Side-chain swaps in a nanobody against a phage gp6-like head-tail connector protein

A helical glutamate, flanked in sequence by a leucine and a tyrosine and followed closely by a short loop, marks the site considered here on the phage gp6-like head-tail connector protein from Bacillales. The binder is a 124-residue nanobody. All structures and outcomes are predicted, and none rests on a binding measurement.

Target sequence: MDLELLKGFLRIDGSEDDEILAALITSAKNKMLRAGVPEPKDEGSKAQYDIAIMMQVKLEYDPLTGIEIDRLNKAITGTILQLREYGGERDSDIQSSKDIP

Starting nanobody: EVQLVESGGGVVQPGGSLRLSCAASGFTVSRYQIYWYRQAAGIERELIASIQRFGKISYVDSVKGRFTISRDNSENTMYLQMNSLRAEDTGLYYCAALDPGGLTDLLGLYEIYWGQGTLVTVSS

Here is the predicted structure of the unmutated complex.
Amino acid sequence: MDLELLKGFLRIDGSEDDEILAALITSAKNKMLRAGVPEPKDEGSKAQYDIAIMMQVKLEYDPLTGIEIDRLNKAITGTILQLREYGGERDSDIQSSKDIP
Amino acid sequence: EVQLVESGGGVVQPGGSLRLSCAASGFTVSRYQIYWYRQAAGIERELIASIQRFGKISYVDSVKGRFTISRDNSENTMYLQMNSLRAEDTGLYYCAALDPGGLTDLLGLYEIYWGQGTLVTVSS
């Protein structure tokens, strides 16, 4: 993922946070992998993947309203589920983070 | 298991001060992004202050210079110091914490936890 694309998405003009942004990209990619979504090879899935990375960075970088946080969480989760389906993995079980034993 | 409990709300005159506390249990506040929101009657909840990952602090313009967000990691507690209070600051104040993740769980990637709120009334 291109750092300049991310900075455009976040509306950042300078370079002071470039190291922090690069660390957030790496962190987001690791989270995608742990969620069962490796970086896609095809261009269409790659575009969706990059959007999910940028949304995760936005959650961690920008001050957000509760509505924005809720919308971003839902969008990220939906994109992960979609990418797992297209990535050849069968997504048969999805558990809520609120599951009570 | 994870809980946020606000306290410190009350009735205060315009120009007065209050300090809100948000005690956390079930997680360590130093690892989370923390927020204060407020909600006046009939209005959507408004973000007023935050501490983001890597310590970046932000405020909405209406509270800049008057409110200070902080955390005390030894007490596992977040604070909002409110000075120079105005009638329009009246509302229910919520703390919130966002888990930035590190999860292996698909549906718990970015969890947000909310307190129940503490009431602040600024009246003459």
């Amino acid at each position: 993922m291109d750092l300049e694309l991310l900075k455009g998405f976040l509306r950042i003009d300078g370079s002071e946070d470039d190291e922090i942004l690069a660390a957030l990209i790496t962190s987001a990619k690791n989270k995608m992998l742990r969620a069962g979504v490796p970086e896609p090879k095809d261009e269409g899935s790659k575009a969706q993947y990059d959007i999910a990375i940028m949304m995760q960075v936005k959650l961690e970088y920008d001050p957000l309203t509760g509505i924005e946080i809720d919308r971003l969480n839902k969008a990220i989760t939906g994109t992960i589920l979609q990418l797992r389906e297209y990535g050849g993995e069968r997504d048969s079980d999805i558990q809520s983070s609120k599951d009570i034993p | 298991e994870v809980q946020l409990v606000e306290s410190g709300g009350g009735v205060v005159q315009p120009g007065g001060s209050l300090r809100l506390s948000c005690a956390a249990s079930g997680f360590t506040v130093s690892r989370y992004q923390i927020y204060w929101y407020r909600q006046a009657a009939g209005i959507e909840r408004e973000l007023i202050a935050s501490i983001q990952r890597f310590g970046k602090i932000s405020y909405v313009d209406s509270v800049k210079g008057r409110f200070t967000i902080s955390r005390d990691n030894s007490e596992n507690t977040m604070y909002l110091q409110m000075n120079s209070l105005r009638a329009e600051d009246t509302g229910l104040y919520y703390c919130a914490a966002l888990d930035p993740g590190g999860l292996t769980d698909l549906l718990g990637l970015y969890e947000i936890y909310w307190g129940q709120g503490t009431l602040v009334t600024v009246s003459s």

Numbering is sequential along each chain and follows no antibody scheme. Each step applies swaps to the baseline, the best design so far, and is judged against it.

Step 1. Consider L98K, which is predicted to worsen binding. Leu98 in CDR3 rests against target Leu59, whereas the lysine variant cannot be placed reliably on the target. A charge is probably unwelcome at this hydrophobic contact, and leucine stays.

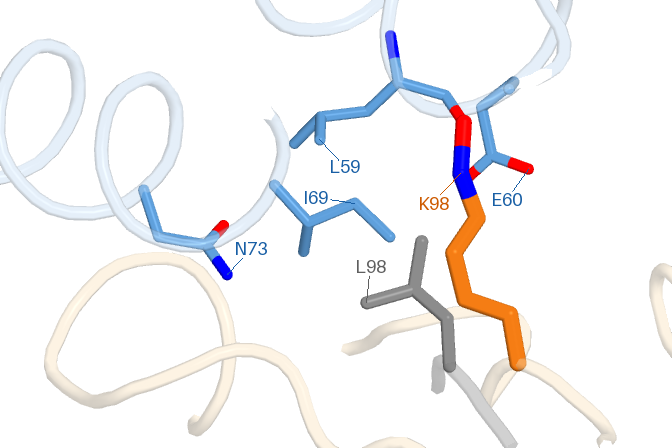
L98K, with the old side chain in gray, the new one in orange, and target Leu59, Glu60, Ile69 and Asn73 in blue. Here and below, any dashes link polar atoms that lie close in one sampled model; the description keeps to bonds found in a majority of the models.

Step 2. The pair R53L and Y110Q seems, in the model, to hurt binding. Arg53 in CDR2 forms a salt bridge with target Glu60, while Tyr110 in CDR3 hydrogen-bonds to target Lys31, Gln56 and Glu60 and lies against Leu59 and Ile76. The variant has no dependable pose, and neither swap can be blamed alone. Both are dropped.

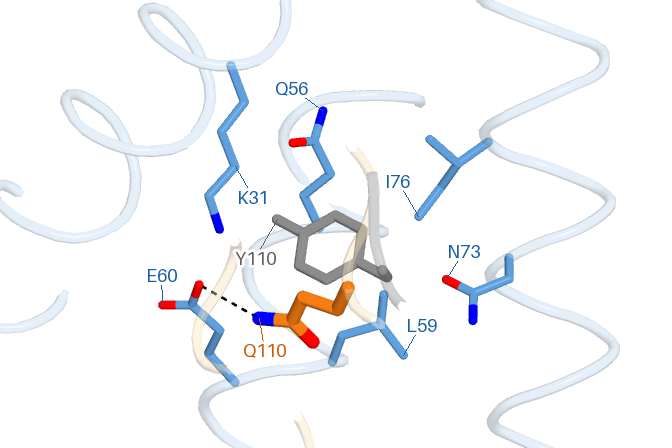
Y110Q with target Lys31, Gln56, Leu59, Glu60, Asn73 and Ile76.

Step 3. For Y110L alone, the model returns impaired binding, with no well-defined complex. Leucine is hydrophobic but lacks the broad ring and hydroxyl of tyrosine, which presumably suit this partly polar surface. The baseline keeps Tyr110.

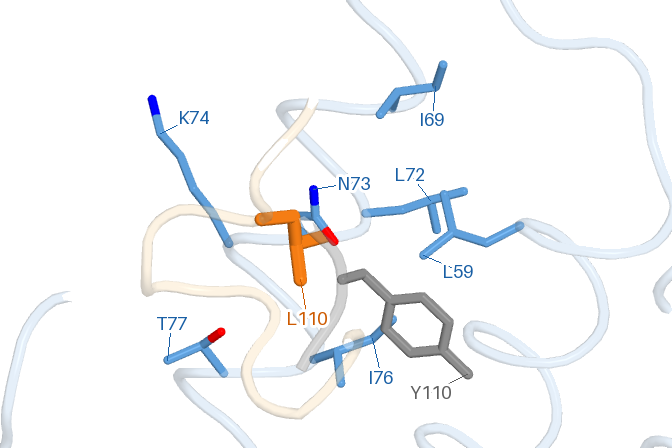
Y110L laid onto the baseline pose, near target Leu59, Ile69, Asn73 and Ile76.

Step 4. For predicted binding, G102R with L107Y is neutral. In CDR3, Gly102 grazes target Arg34, and its arginine replacement finds no lasting partner. Tyr107 sits more fully against target Thr77 than leucine does, but binder Ile112 loses target Ile69. These changes may offset each other, and the baseline stands.

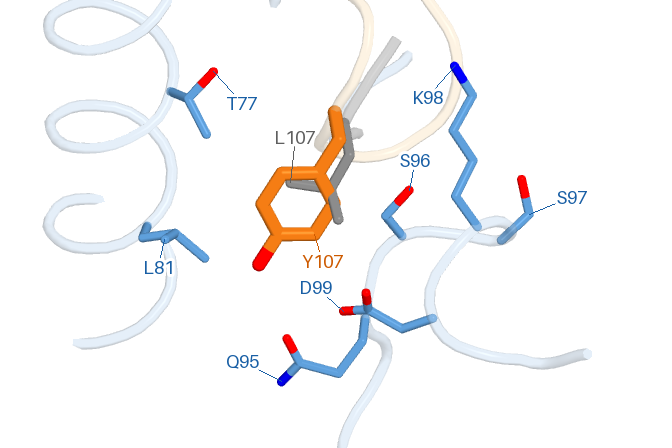
L107Y with nearby target residues, including Thr77 and Leu81.

Step 5. Consider Q33I with P100I, a pair expected to improve binding. Position 33 in CDR1 gives up a hydrogen bond to the backbone of target Leu59 but still touches Glu60. Ile100 in CDR3 retains the proline's contact with Glu60 and its backbone hydrogen bond to target Lys31, while binder Arg53 gains contact with target Leu24. Better nonpolar packing may be responsible, though neither swap is isolated. Both enter the baseline.

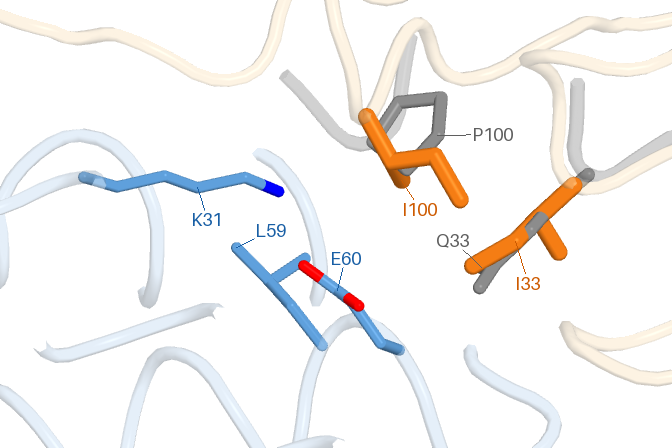
Q33I and P100I with target Lys31, Leu59 and Glu60.

Step 6. Together, V29L, R53V, L103Y and I112L appear to help modelled binding. Valine at 53 forfeits the arginine's salt bridge to target Glu60, hydrogen bond to Ser27 and contact with Leu24, but removes a positive charge near target Lys31, which may relieve repulsion. Binder position 29 still has no steady contact, 103 still brushes target Arg34, and 112 still meets target Ile69. Framework Trp114 loses target Gly66. All four swaps are carried forward, with their separate shares unresolved.

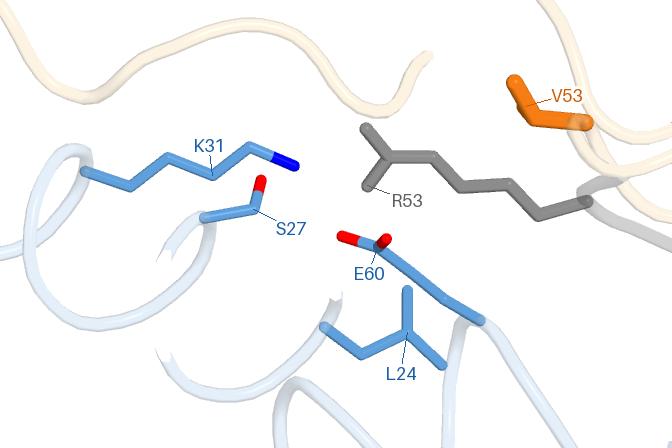
R53V with target Leu24, Ser27, Lys31 and Glu60.

Step 7. The computed result for Y35R with T104A is greatly impaired binding. Tyr35 in CDR1 leans on target Ile69, whereas Thr104 in CDR3 has no stable partner. No reliable pose emerges for the variant. A charge beside Ile69 is a plausible cause, although the swaps are not separated, and neither is kept.

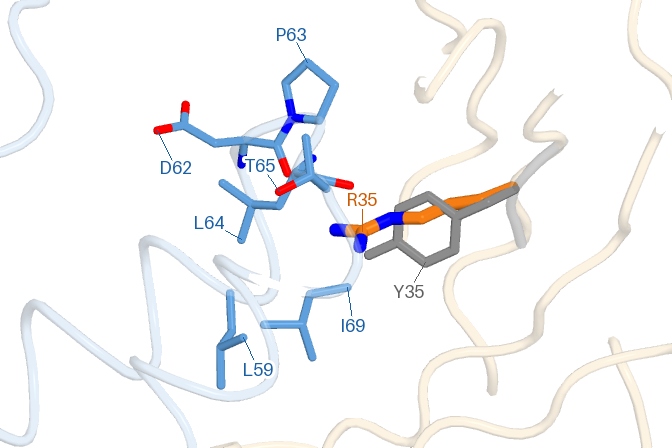
Y35R laid onto the baseline pose, near target Leu59, Leu64, Thr65 and Ile69.

Step 8. For binding to the target, I34V is predicted to be beneficial. Neither side chain at this CDR1 position makes steady contact with the target, so the contacts do not explain the gain. Val34 joins the baseline.

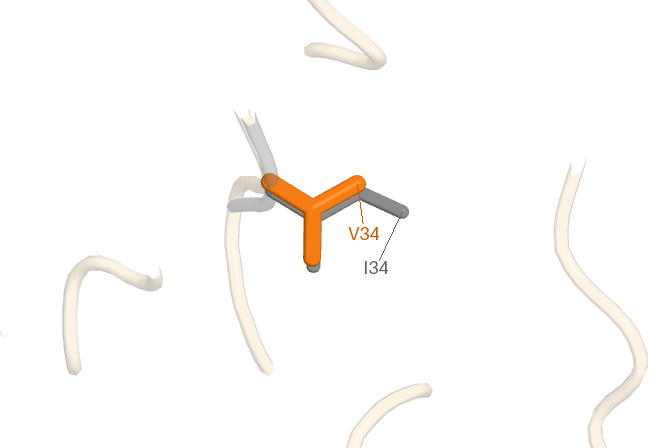
I34V, with no target residue close enough to be drawn.

Step 9. Consider I33N, Q52R and K56L, which together improve predicted binding. Asn33 replaces packing against target Glu60 with a hydrogen bond to its backbone. In CDR2, Gln52 bonds to the backbone of target Glu60, Tyr61 and Asp62; arginine keeps only the Tyr61 bond but lies along Tyr61, Asp62 and Pro63. Leu56 trades the lysine's salt bridge to target Asp17 and hydrogen bond to Tyr61 for nonpolar contact with Tyr61. Covering this tyrosine and the adjoining loop may outweigh the lost polar bonds. All three are adopted.

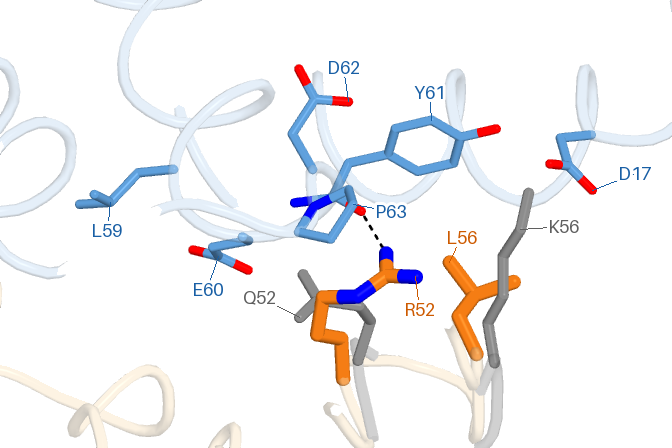
Q52R and K56L with target Asp17, Glu60, Tyr61, Asp62 and Pro63.

Step 10. The pair R31N and L106I seems not to matter for computed binding. Position 31 in CDR1 has no consistent contact either way, and isoleucine at 106 in CDR3 only skims target Ala35, which leucine meets more fully. The baseline is unchanged.

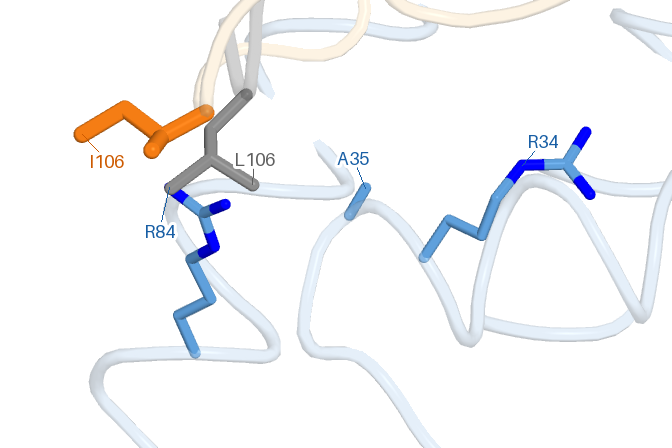
L106I with target Arg34, Ala35 and Arg84.

Step 11. For S50Y, Y103E, L107N and L112F, the model returns severely impaired binding. In the baseline, Ser50 in CDR2 lightly touches target Pro63, and Tyr103 does the same with target Arg34. Binder Leu107 and Leu112 rest on target Leu81 and Ile69, respectively. The variant cannot be positioned with confidence. Crowding by the new rings or loss of hydrophobic contact at 107 could contribute, and all four swaps are discarded.

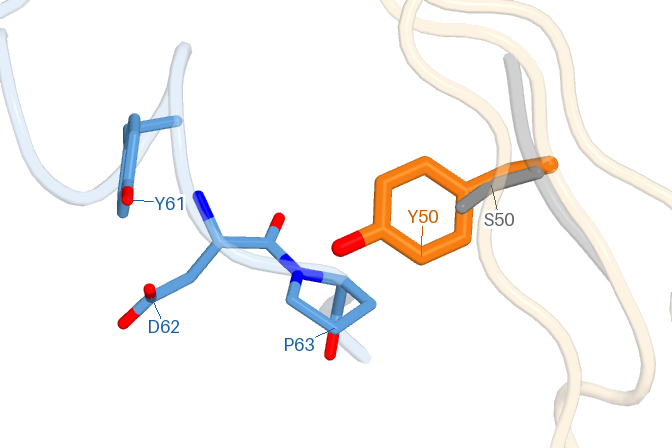
S50Y laid onto the baseline pose, near target Tyr61, Asp62 and Pro63.

Step 12. For modelled binding, Y35V is strongly detrimental and leaves no trustworthy pose. Valine is probably too short to reach target Ile69 as the ring does. Taken with step 7, this suggests that the position needs both reach and a nonpolar face. Tyr35 remains.

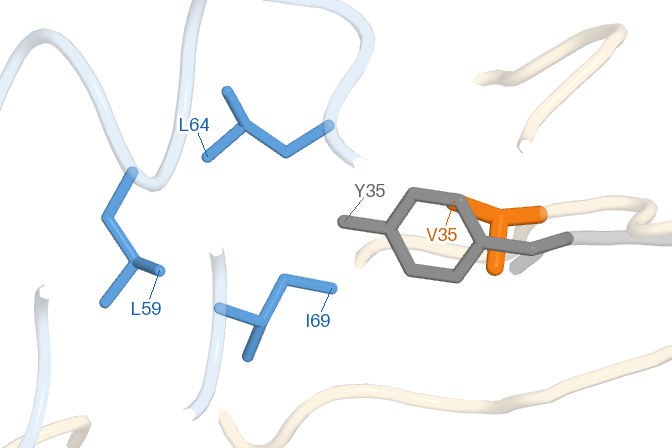
Y35V with target Leu59, Leu64 and Ile69.

Step 13. Consider N33I, T104L and L106I, which are expected to worsen binding. Ile33 touches target Glu60 but loses the hydrogen bond to its backbone, and position 104 remains without a steady partner. Position 106 shifts from target Ala35 to Ile80, Leu81 and Arg84. Because L106I is part of a neutral pair in step 10, the lost bond is a reasonable but unproven suspect. None is retained.

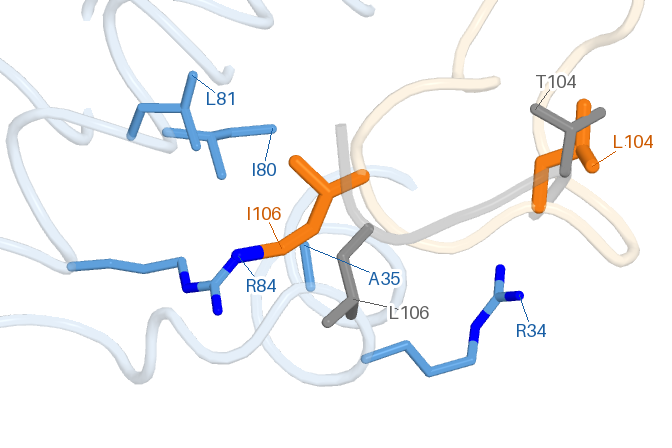
L106I and T104L with target Arg34, Ala35, Ile80, Leu81 and Arg84.

Step 14. The swap S50I seems, in the model, to hurt binding severely. Serine only just reaches target Pro63, yet the isoleucine variant has no credible placement. As with tyrosine in step 11, there may be too little room beside the target loop. Ser50 stays.

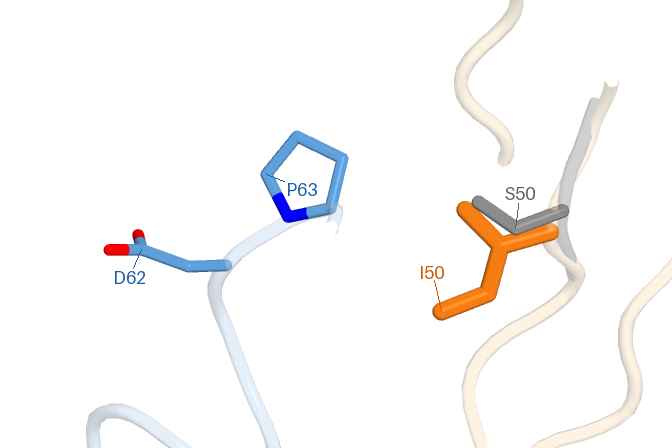
S50I with target Asp62 and Pro63.

Step 15. The computed result for the reversal V53R is impaired binding. In this baseline, Val53 nestles against target Leu24 and Glu60. Arginine restores the Glu60 salt bridge and Ser27 hydrogen bond, and other contacts appear, including a salt bridge from binder Asp99 to target Lys31. However, binder Tyr35 loses target Ile69, and Arg52 no longer packs against target Tyr61 and Asp62. That packing apparently matters more than the added bonds, and valine is kept.

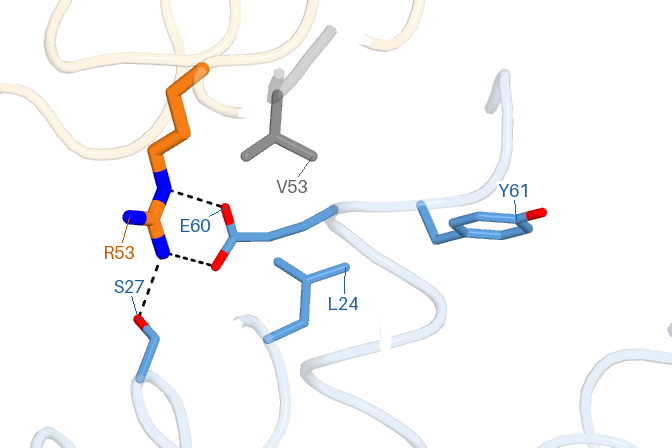
V53R with target Leu24, Ser27, Glu60 and Tyr61.

Step 16. For predicted binding, Y103A is neutral. Alanine loses only a glancing contact with target Arg34, suggesting that this CDR3 ring contributes little. The baseline retains Tyr103.

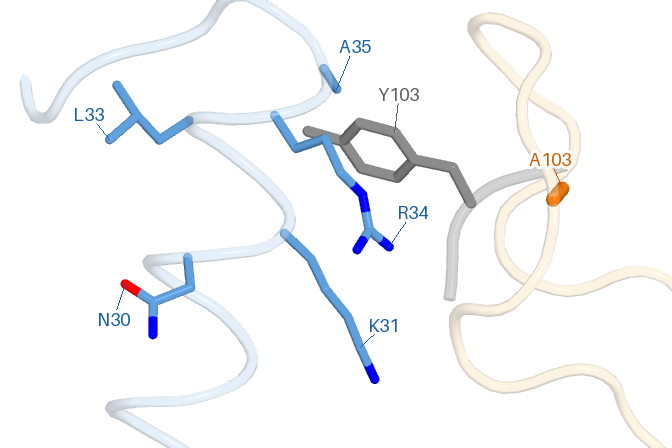
Y103A with target Asn30, Lys31, Leu33, Arg34 and Ala35.

Step 17. Consider R52W, I100Y, L109Y and Y110T, which are predicted to worsen binding greatly. Leu109 only brushes target Lys31 and Asn73, but Arg52 covers target Tyr61 through Pro63, and Ile100 and Tyr110 both meet target Glu60. No convincing complex forms in the model. Losing Tyr110 probably contributes, given step 3, though the other swaps may add to the cost. None is adopted.

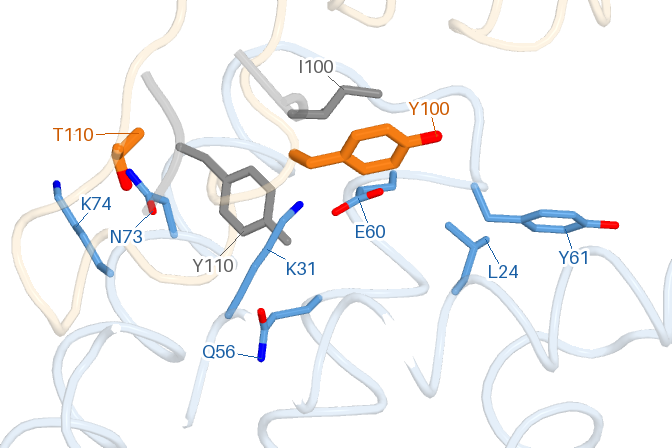
Y110T and I100Y laid onto the baseline pose, near target Lys31, Gln56, Glu60 and Asn73.

The best design is the baseline from step 9, which differs from the start by V29L, Q33N, I34V, Q52R, R53V, K56L, P100I, L103Y and I112L. It is predicted to bind far better than the start, with moderate confidence in its interface.

Final nanobody: EVQLVESGGGVVQPGGSLRLSCAASGFTLSRYNVYWYRQAAGIERELIASIRVFGLISYVDSVKGRFTISRDNSENTMYLQMNSLRAEDTGLYYCAALDIGGYTDLLGLYELYWGQGTLVTVSS

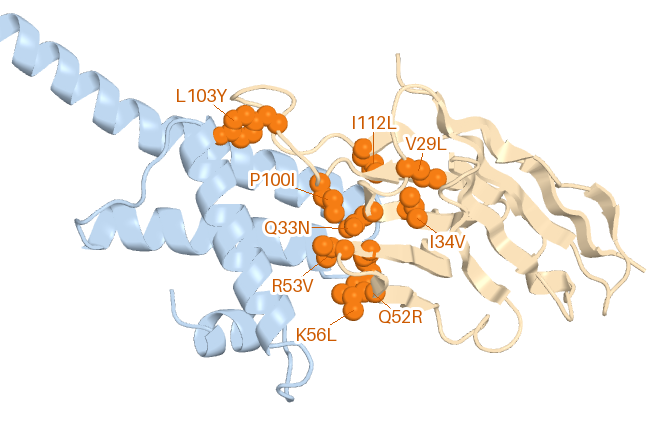
The final complex, with the target in pale blue, the binder in pale orange, and side chains that differ from the start as orange spheres.

The predictions favor a binder that surrounds target Glu60 with uncharged side chains and covers the nearby hydrophobic residues. Single swaps support tyrosine at binder position 110 for packing and hydrogen bonds to target Gln56 and Glu60, tyrosine at 35 against Ile69, and leucine at 98 against Leu59. They also support a small serine at 50 beside Pro63, valine over arginine at 53 and, for no evident contact reason, valine at 34. Binder Asn33, Arg52, Leu56 and Ile100, which engage the target from Glu60 to Pro63, are supported only in combination, while position 103 appears tolerant. The models disfavor charge at 98, bulk at 50, removal of the tyrosines at 35 or 110, and salt bridges gained at the expense of packing.